User: The target is the divalent-cation tolerance protein CutA from Gammaproteobacteria: MASFILLRVSTPNQEIAGAIAEELVGKHLAASVHVTGPIDTTYWWKDRIHDGVEWQCEARTHESLECRVMQVIANLHPYEVPEIFSQKLQAITPEYEAWLTRYTTGKANS

The starting design is a 92-residue minibinder: GPPMKPVVLIRIAGTTYRLYVTTTDADKAIAAAIDEFSDEIRKNAKDGELLVRIILATLDKNGESVASRFLVKVKEVDGKLKPKIRKLSKNQ

A model of the two together, with the target as the first chain:
């Protein structure tokens, strides 16, 4: 049963994305976090359209850790309503699955 | 996404704590973070001092996020936490 997820969050700068990545990986709440950016964004705010520049964190972790990951992000994220969502991982190789397990649930009394 | 609120992030023993701030002055923002999280700093201090990492993220005149990173040595002297602040370059 594939039980891994990609959890994605947008940040206003690279430094905050780095802080998220470091804490999640350091606490074995994600096996890896990919930081990408800068990206151009277009969004509604206070009834006007704005343009901005953001970064994205993409954490690879077990679905059982989703709530812990979201709590870490919420506690440090500067947005009142941060953009956070997850997607299920499918069709991964056994070697990659073993690596993901080793550095997430395999570190906590697996 | 929506414009960020200015924040100080302070990392203590692997955990990052957030404090919203109204100043862009790094010395004042860092002092506020040390005061707010003083119990956590004292709990993790060794020989009355602790090295912490701080990110100050604010908005520039164009509304774009600007972030600075600091390495701060915090010493307890006469019951008060005193910071010694070093601003980090992009490559540190």
């Amino acid at each position: 049963m594939a039980s891994f997820i990609l959890l994605r969050v947008s940040t206003p700068n690279q430094e905050i994305a780095g802080a998220i990545a470091e804490e999640l990986v350091g606490k074995h709440l994600a096996a890896s976090v990919h930081v990408t950016g800068p990206i151009d964004t277009t969004y509604w705010w206070k009834d006007r359209i704005h343009d901005g520049v953001e970064w994205q964190c993409e954490a690879r972790t077990h679905e059982s850790l989703e709530c812990r990951v979201m709590q870490v992000i919420a506690n440090l994220h500067p947005y009142e309503v941060p953009e956070i969502f997850s997607q299920k991982l499918q069709a991964i190789t056994p070697e990659y699955e073993a690596w993901l397990t080793r550095y997430t649930t395999g570190k906590a009394n697996s | 996404g929506p414009p960020m609120k200015p924040v100080v992030l302070i990392r203590i023993a692997g955990t990052t704590y957030r404090l919203y701030v109204t100043t862009t002055d790094a010395d004042k923002a860092i002092a506020a973070a040390i005061d707010e999280f003083s119990d956590e700093i004292r709990k993790n201090a060794k020989d009355g001092e602790l090295l912490v990492r701080i990110i100050l993220a604010t908005l520039d005149k164009n509304g774009e996020s600007v972030a600075s990173r600091f390495l701060v040595k915090v010493k307890e002297v006469d019951g008060k936490l005193k910071p010694k602040i070093r601003k980090l370059s992009k490559n540190q």

How does it sit?

Reply: All structures and binding outcomes here are computed, not measured. The binder's N-terminal loop lies along target Tyr43, Trp45 and Pro78 to Glu80. Its strands cover target Pro12 to Lys27 and Ala74 to His77, with binder Arg11 and Arg53 forming salt bridges to target Glu22.

User: Binder Arg18 hydrogen-bonds to the target backbone at Ala74 and His77, while Tyr20 and Ala57 barely reach the target. Weaker or stronger with Arg18Tyr, Tyr20Phe and Ala57Trp?

Reply: Much weaker, as predicted, with no reliable pose. Tyrosine probably cannot reproduce arginine's backbone bonds, though the replacements act together.

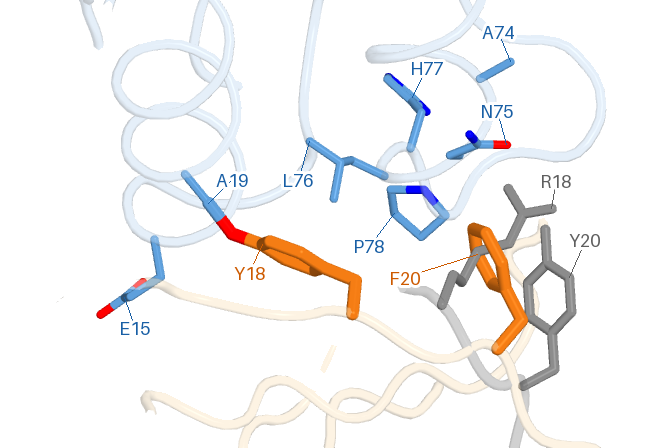
Arg18Tyr and Tyr20Phe near target Ala74 to Pro78, with old side chains gray, new ones orange and target residues blue. In every panel, a dashed line is a polar contact in that particular model; the text goes by what most predictions agree on, which may be fewer bonds.

User: Binder Gly1 bonds to target Tyr43 and Glu54, Val7 meets Pro78, Arg53 pairs with Glu22, and Ser65 bonds to Asn13. Do Gly1Tyr, Val7Arg, Arg53Ser and Ser65Met strengthen binding?

Reply: No, predicted binding weakens and the pose is uncertain. Serine cannot keep the salt bridge, which may contribute.

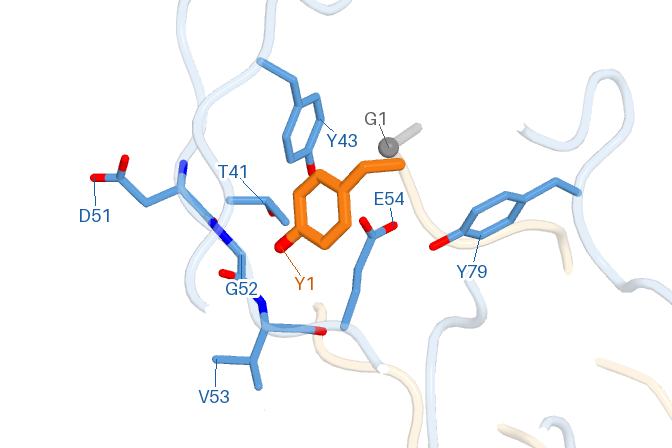
Gly1Tyr, overlaid on the earlier pose, near target Tyr43 and Glu54.

User: Binder Lys5 pairs with target Glu80, Thr15 bonds to Lys27, and Ala67 rests on Glu15. Would Lys5Met, Thr15Ile and Ala67Val make the binder better?

Reply: Probably not; it looks far worse, without a dependable pose. Nonpolar side chains facing charged partners are a plausible cause.

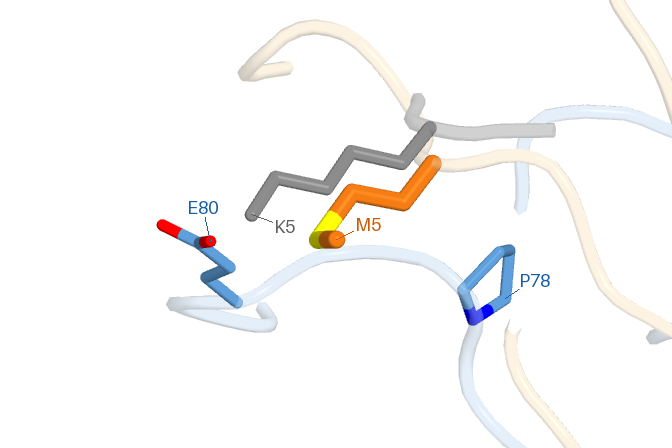
Lys5Met near target Pro78 and Glu80.

User: Binder Pro2 lies against target Trp45, and Leu9 against Leu76. Is binding preserved, improved or reduced following Pro2Asp and Leu9Gln?

Reply: Greatly reduced in the prediction, which finds no convincing pose. Polar side chains presumably suit these hydrophobic contacts poorly.

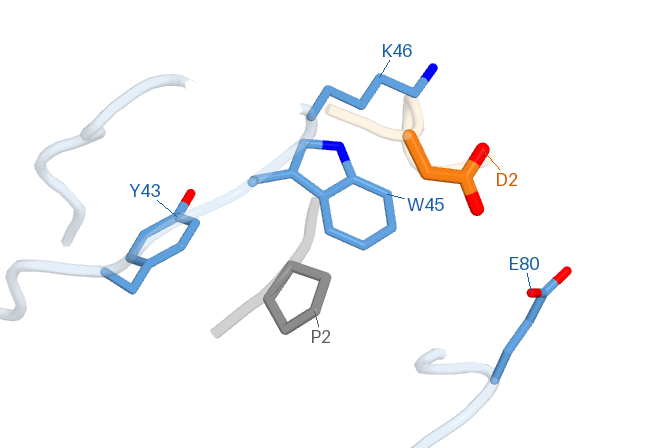
Pro2Asp, overlaid on the earlier pose, near target Tyr43 and Trp45.

User: Binder Tyr20 grazes target His77 to Tyr79, while Ile34, Ser68 and Lys82 make no lasting contact. How do Tyr20Ile, Ile34Leu, Ser68Gln and Lys82Val affect the bound state?

Reply: The modelled bound state is about as stable, probably because these positions contribute little. None of the new residues holds the target, and the starting design remains the running best.

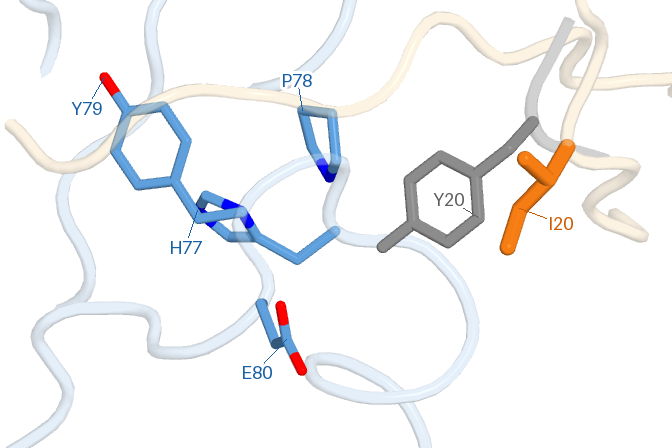
Tyr20Ile near target His77 to Glu80.

User: Binder Pro3 sits on target Trp45 and Arg69 on Glu15, with Arg18 and Ala57 as before. Weaker or stronger with Pro3Gly, Arg18Asn, Ala57Gln and Arg69Lys?

Reply: Weaker, by prediction. Gln57 reaches target Ile16 and Pro78, and Lys69 keeps Glu15, but Gly3 hardly makes contact. The shorter Asn18 bonds only to the target's Asn75 backbone, a likely cost.

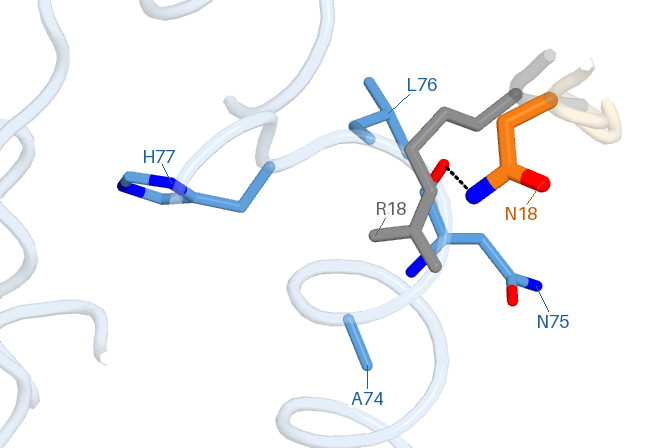
Arg18Asn near target Ala74 to His77.

User: Binder Pro3 touches target Trp45, Arg11 pairs with Glu22, Thr16 bonds to Glu23, and Glu64 brushes Val53. Do Pro3Ile, Arg11Leu, Thr16Arg and Glu64Val bring stronger binding?

Reply: No, predicted binding weakens sharply and no clear pose emerges. Losing the Arg11 salt bridge is one candidate explanation.

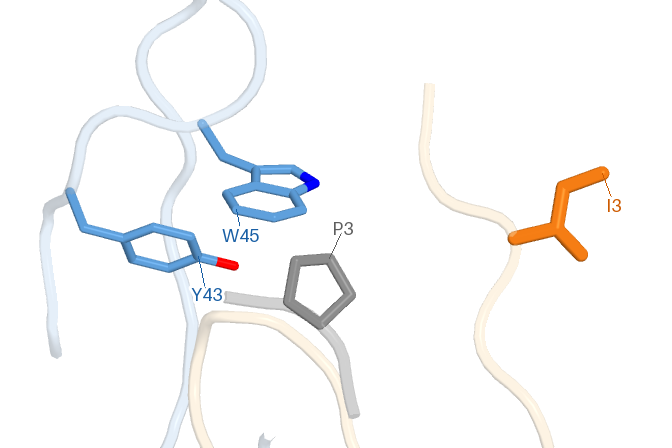
Pro3Ile, overlaid on the earlier pose, near target Tyr43 and Trp45.

User: Binder Met4 nestles among target Pro12, Pro78 and Tyr79, while Gly1, Arg11 and Arg18 supply polar contacts. Would Gly1Pro, Met4Phe, Arg11Gly and Arg18Asn help?

Reply: Probably not; it looks far worse, with an unreliable pose. Removing both arginines may cost too much anchoring.

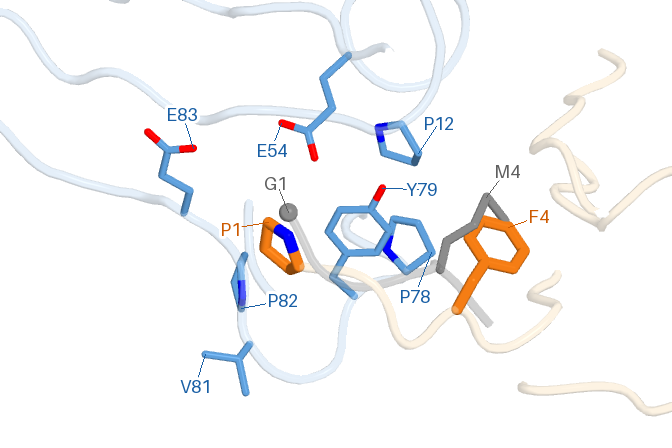
Gly1Pro and Met4Phe near target Pro12, Glu54, Pro78 and Tyr79.

User: With binder Pro3 on target Trp45 and Met4 in that same pocket, is binding preserved, improved or reduced following Pro3Gly and Met4Phe?

Reply: Improved, in the prediction, making this the running best. Gly3 bonds backbone to backbone with target Glu80, Phe4 keeps methionine's partners, and binder Pro2 gains target Tyr43 and Tyr79. Glycine may let the loop settle while phenylalanine fits against the rings. Both appeared separately in weaker designs, so context matters.

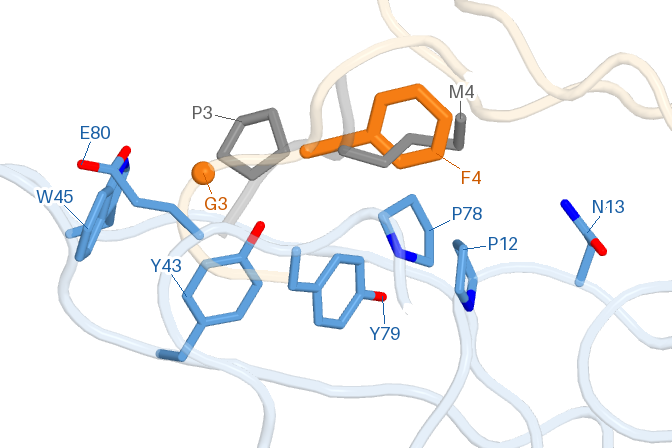
Met4Phe and Pro3Gly near target Pro12, Trp45 and Pro78 to Glu80.

User: Binder Ala57 skims target Asn13 and Ile16, Glu64 has no steady partner now, and Ser65 contacts Pro12 and Asn13. How do Ala57Ser, Glu64Gln and Ser65Ala affect the bound state?

Reply: The modelled bound state is stabilised, and these replacements carry forward. Ser57 bonds to target Asn13, Ala65 keeps Pro12 and bonds to Asn13 through its backbone, and Gln64 grazes Val53. The added serine bond may explain the gain.

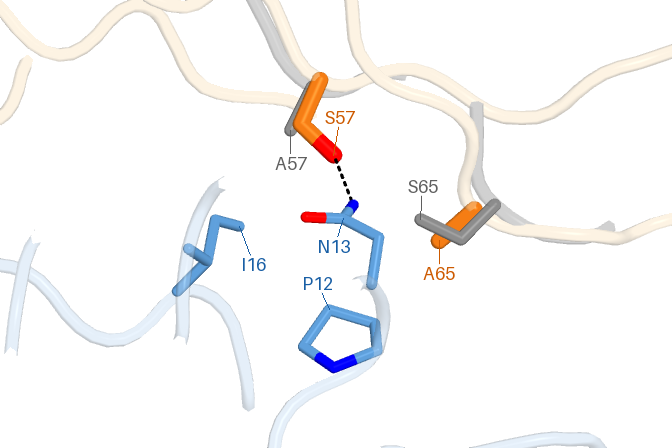
Ser65Ala and Ala57Ser near target Pro12, Asn13 and Ile16.

User: Binder Ile55 and Ala67 both rest on target Glu15. Weaker or stronger with Ile55Met and Ala67Tyr?

Reply: Predicted to be much weaker, with no trustworthy pose. Tyrosine may be too bulky here.

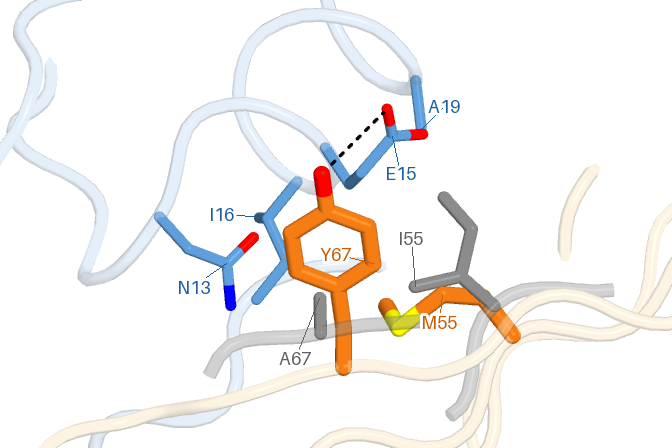
Ala67Tyr and Ile55Met near target Asn13, Glu15 and Ile16.

User: Binder Pro2 contacts target Tyr43, Trp45 and Tyr79, Tyr20 brushes His77, and Ala67 and Arg69 touch Glu15. Do Pro2Tyr, Tyr20Glu, Ala67Pro and Arg69Lys beat the running best?

Reply: No, computed binding falls steeply. Tyr2 loses target Trp45, Glu20 makes no steady contact, and binder Gly1 loses bonds. Pro67 and Lys69 still touch target Glu15, but proline may distort its strand.

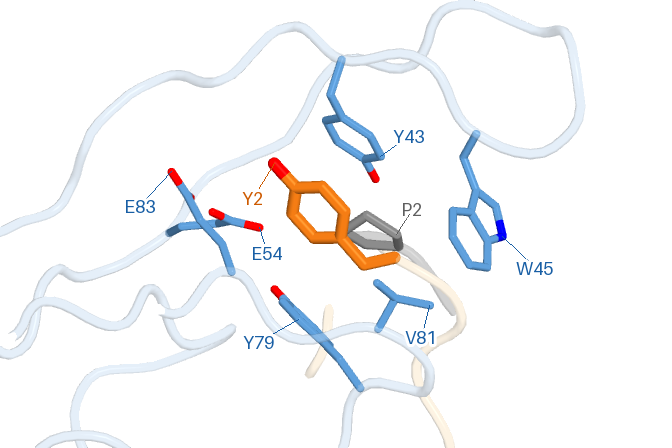
Pro2Tyr near target Tyr43, Trp45 and Tyr79.

User: Binder Thr16 contacts target Glu23 and Leu76, Tyr20 brushes His77, and Leu56 and Gln92 have no steady partners. Would Thr16Trp, Tyr20Phe, Leu56His and Gln92Glu make it better?

Reply: Probably, yes; this becomes the running best. Trp16 spreads over target Ala19, Glu23 and Leu76 and bonds to Glu22, while Phe20 settles on Pro78. Binder Leu9 loses target Leu76, and His56 and Glu92 stay clear. The new aromatic packing is the likely benefit.

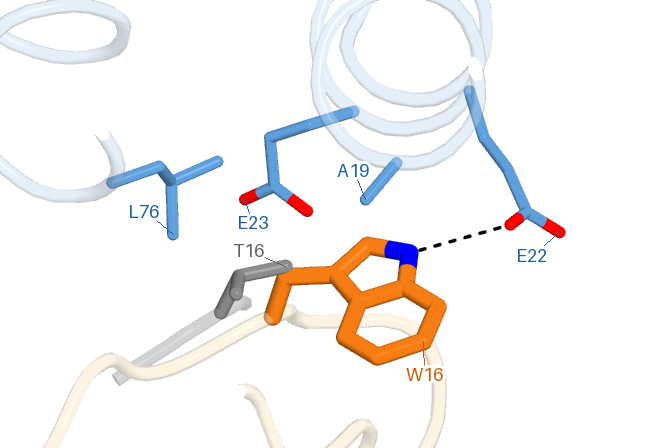
Thr16Trp near target Ala19, Glu22, Glu23 and Leu76.

User: Binder Phe4 sits among target Pro12, Pro78 and Tyr79, Arg53 pairs with Glu22, and Ala67 touches Glu15. Is binding preserved, improved or reduced following Phe4His, Arg53Glu and Ala67Gly?

Reply: Strongly reduced, as modelled. His4 keeps those partners, but Gly67 hardly reaches the target, and Glu53 faces target Glu22, probably turning attraction into repulsion.

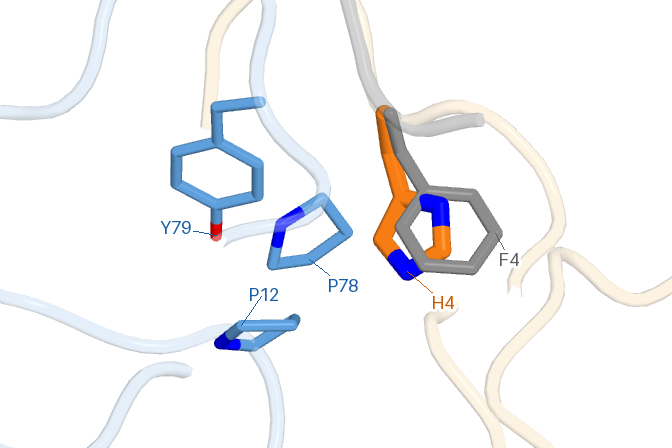
Phe4His near target Pro12, Pro78 and Tyr79.

User: Binder Trp16 covers target Ala19, Glu23 and Leu76, Ala65 contacts Pro12 and Asn13, and Ala67 touches Glu15. How do Trp16Tyr, Ala65Leu and Ala67Ile affect the bound state?

Reply: It is predicted to be heavily destabilised. Tyr16 keeps its hydrogen bonds but loses packing on target Glu23, Leu65 loses Asn13, and Ile67 meets Asn13 and Glu15. Enlarging the alanines may crowd this edge.

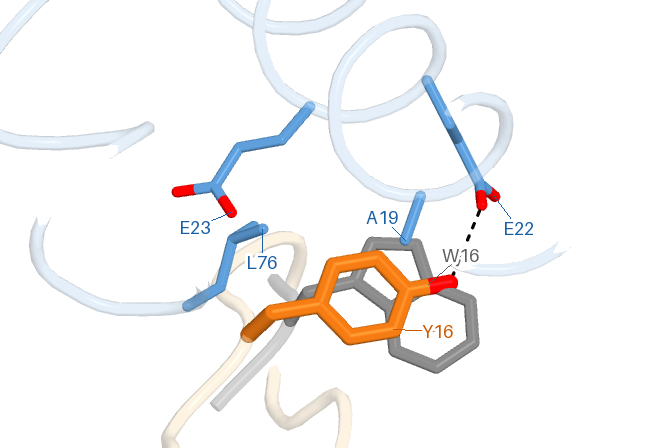
Trp16Tyr near target Ala19, Glu22, Glu23 and Leu76.

User: Binder Arg18 grips the target backbone, Phe20 rests on Pro78, Gln64 grazes Val53, and Ala67 touches Glu15. Weaker or stronger with Arg18Asn, Phe20Ser, Gln64Lys and Ala67Ile?

Reply: Far weaker in the prediction, with no credible pose. Shortening binder residues 18 and 20 probably gives up both bonding and packing.

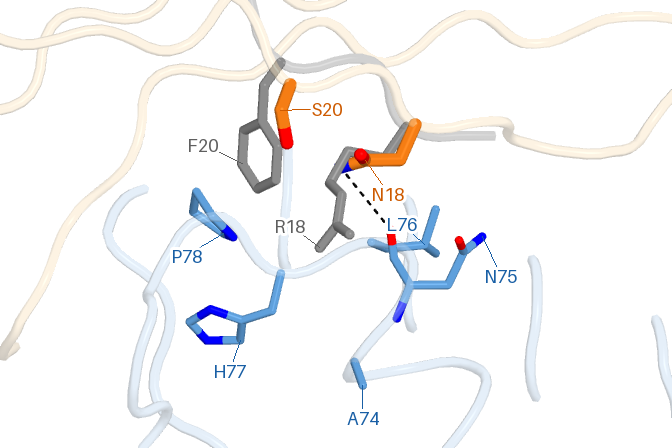
Arg18Asn and Phe20Ser near target Ala74 to Pro78.

User: Binder Gly3 and Lys5 now make backbone bonds with target Glu80 and Pro78 respectively, and Tyr17 brushes Leu76. Do Gly3Val, Lys5Leu and Tyr17Trp strengthen binding?

Reply: No, predicted binding weakens. Those bonds disappear along with binder Gly1's, and Trp17 still only brushes the target. Valine may prevent the loop shape that glycine allows.

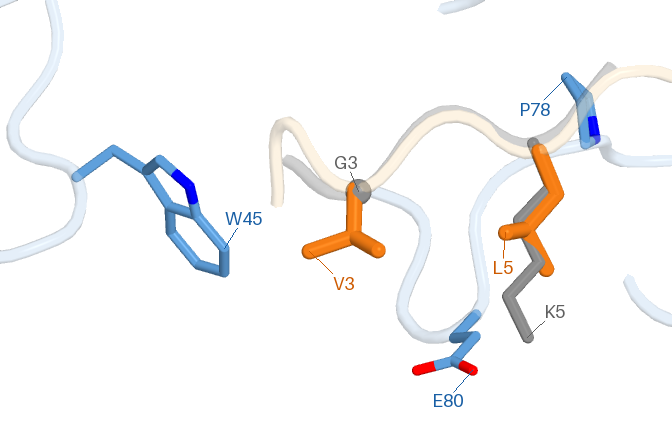
Gly3Val and Lys5Leu near target Trp45, Pro78 and Glu80.

User: Binder Pro2 lies among the target's aromatic rings, Thr15 bonds to Lys27, and Ala67 touches Glu15. Would Pro2His, Thr15Arg and Ala67Gln be an improvement?

Reply: Probably not; it looks far worse. His2 gains packing on target Val81 but loses Tyr43 and Tyr79, and Gln67 meets Asn13 and Glu15. Arg15 sits near target Lys27, where like charges probably repel.

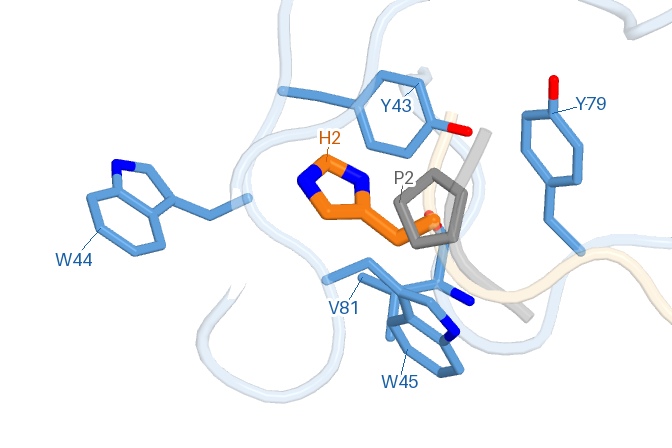
Pro2His near target Tyr43, Trp45, Tyr79 and Val81.

User: Binder Arg18 bonds to the target backbone at Ala74, Asn75 and His77, and Ala65 contacts Pro12 and Asn13. Is binding preserved, improved or reduced following Arg18Met and Ala65Trp?

Reply: Sharply reduced, by prediction. Met18 lies against target Leu76 and His77 without those bonds, and Trp65 has no lasting contact. Either loss could be responsible.

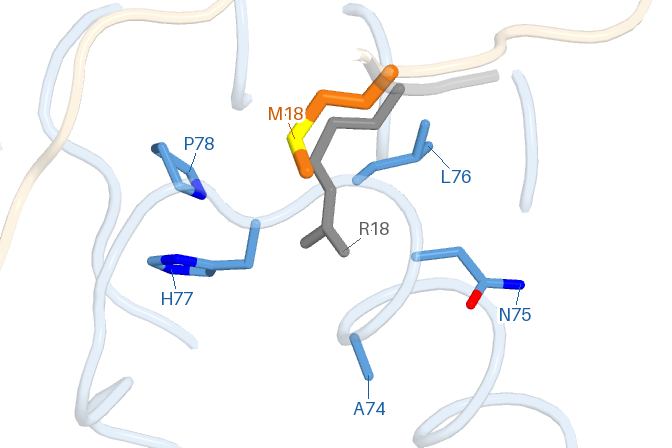
Arg18Met near target Ala74 to Pro78.

User: Which design is best overall, and what does this target want?

Reply: The best carries Pro3Gly, Met4Phe, Thr16Trp, Tyr20Phe, Leu56His, Ala57Ser, Glu64Gln, Ser65Ala and Gln92Glu: GPGFKPVVLIRIAGTWYRLFVTTTDADKAIAAAIDEFSDEIRKNAKDGELLVRIIHSTLDKNGQAVASRFLVKVKEVDGKLKPKIRKLSKNE

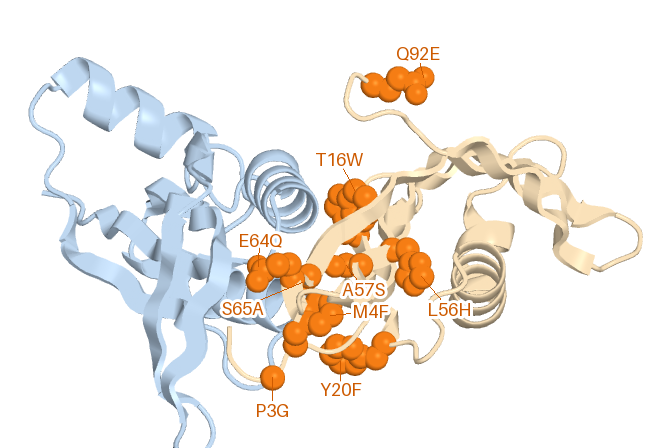
The final complex, with the target pale blue, the binder pale orange and changed side chains as orange spheres.

It is predicted to bind far better than the start, with a confident interface. Replacements came in groups, so individual credit remains an inference.

The predictions favor a binder loop of Gly1, Pro2, Gly3 and Phe4, combining backbone bonds with packing on the target's tyrosines, prolines and Trp45. On the strands they favor Trp16 over target Ala19 and Leu76, Phe20 on target Pro78, and Arg18 donating hydrogen bonds to the target backbone. Binder Arg11 and Arg53 complement target Glu22, Thr15 suits target Lys27, and small Ser57, Ala65 and Ala67 fit around target Asn13 and Glu15.

They disfavor like charges facing target Glu22 or Lys27, bulk at binder positions 65 and 67, and giving up Pro2, Arg18 or Ala67, since every design that replaced one of those three is predicted to bind more weakly.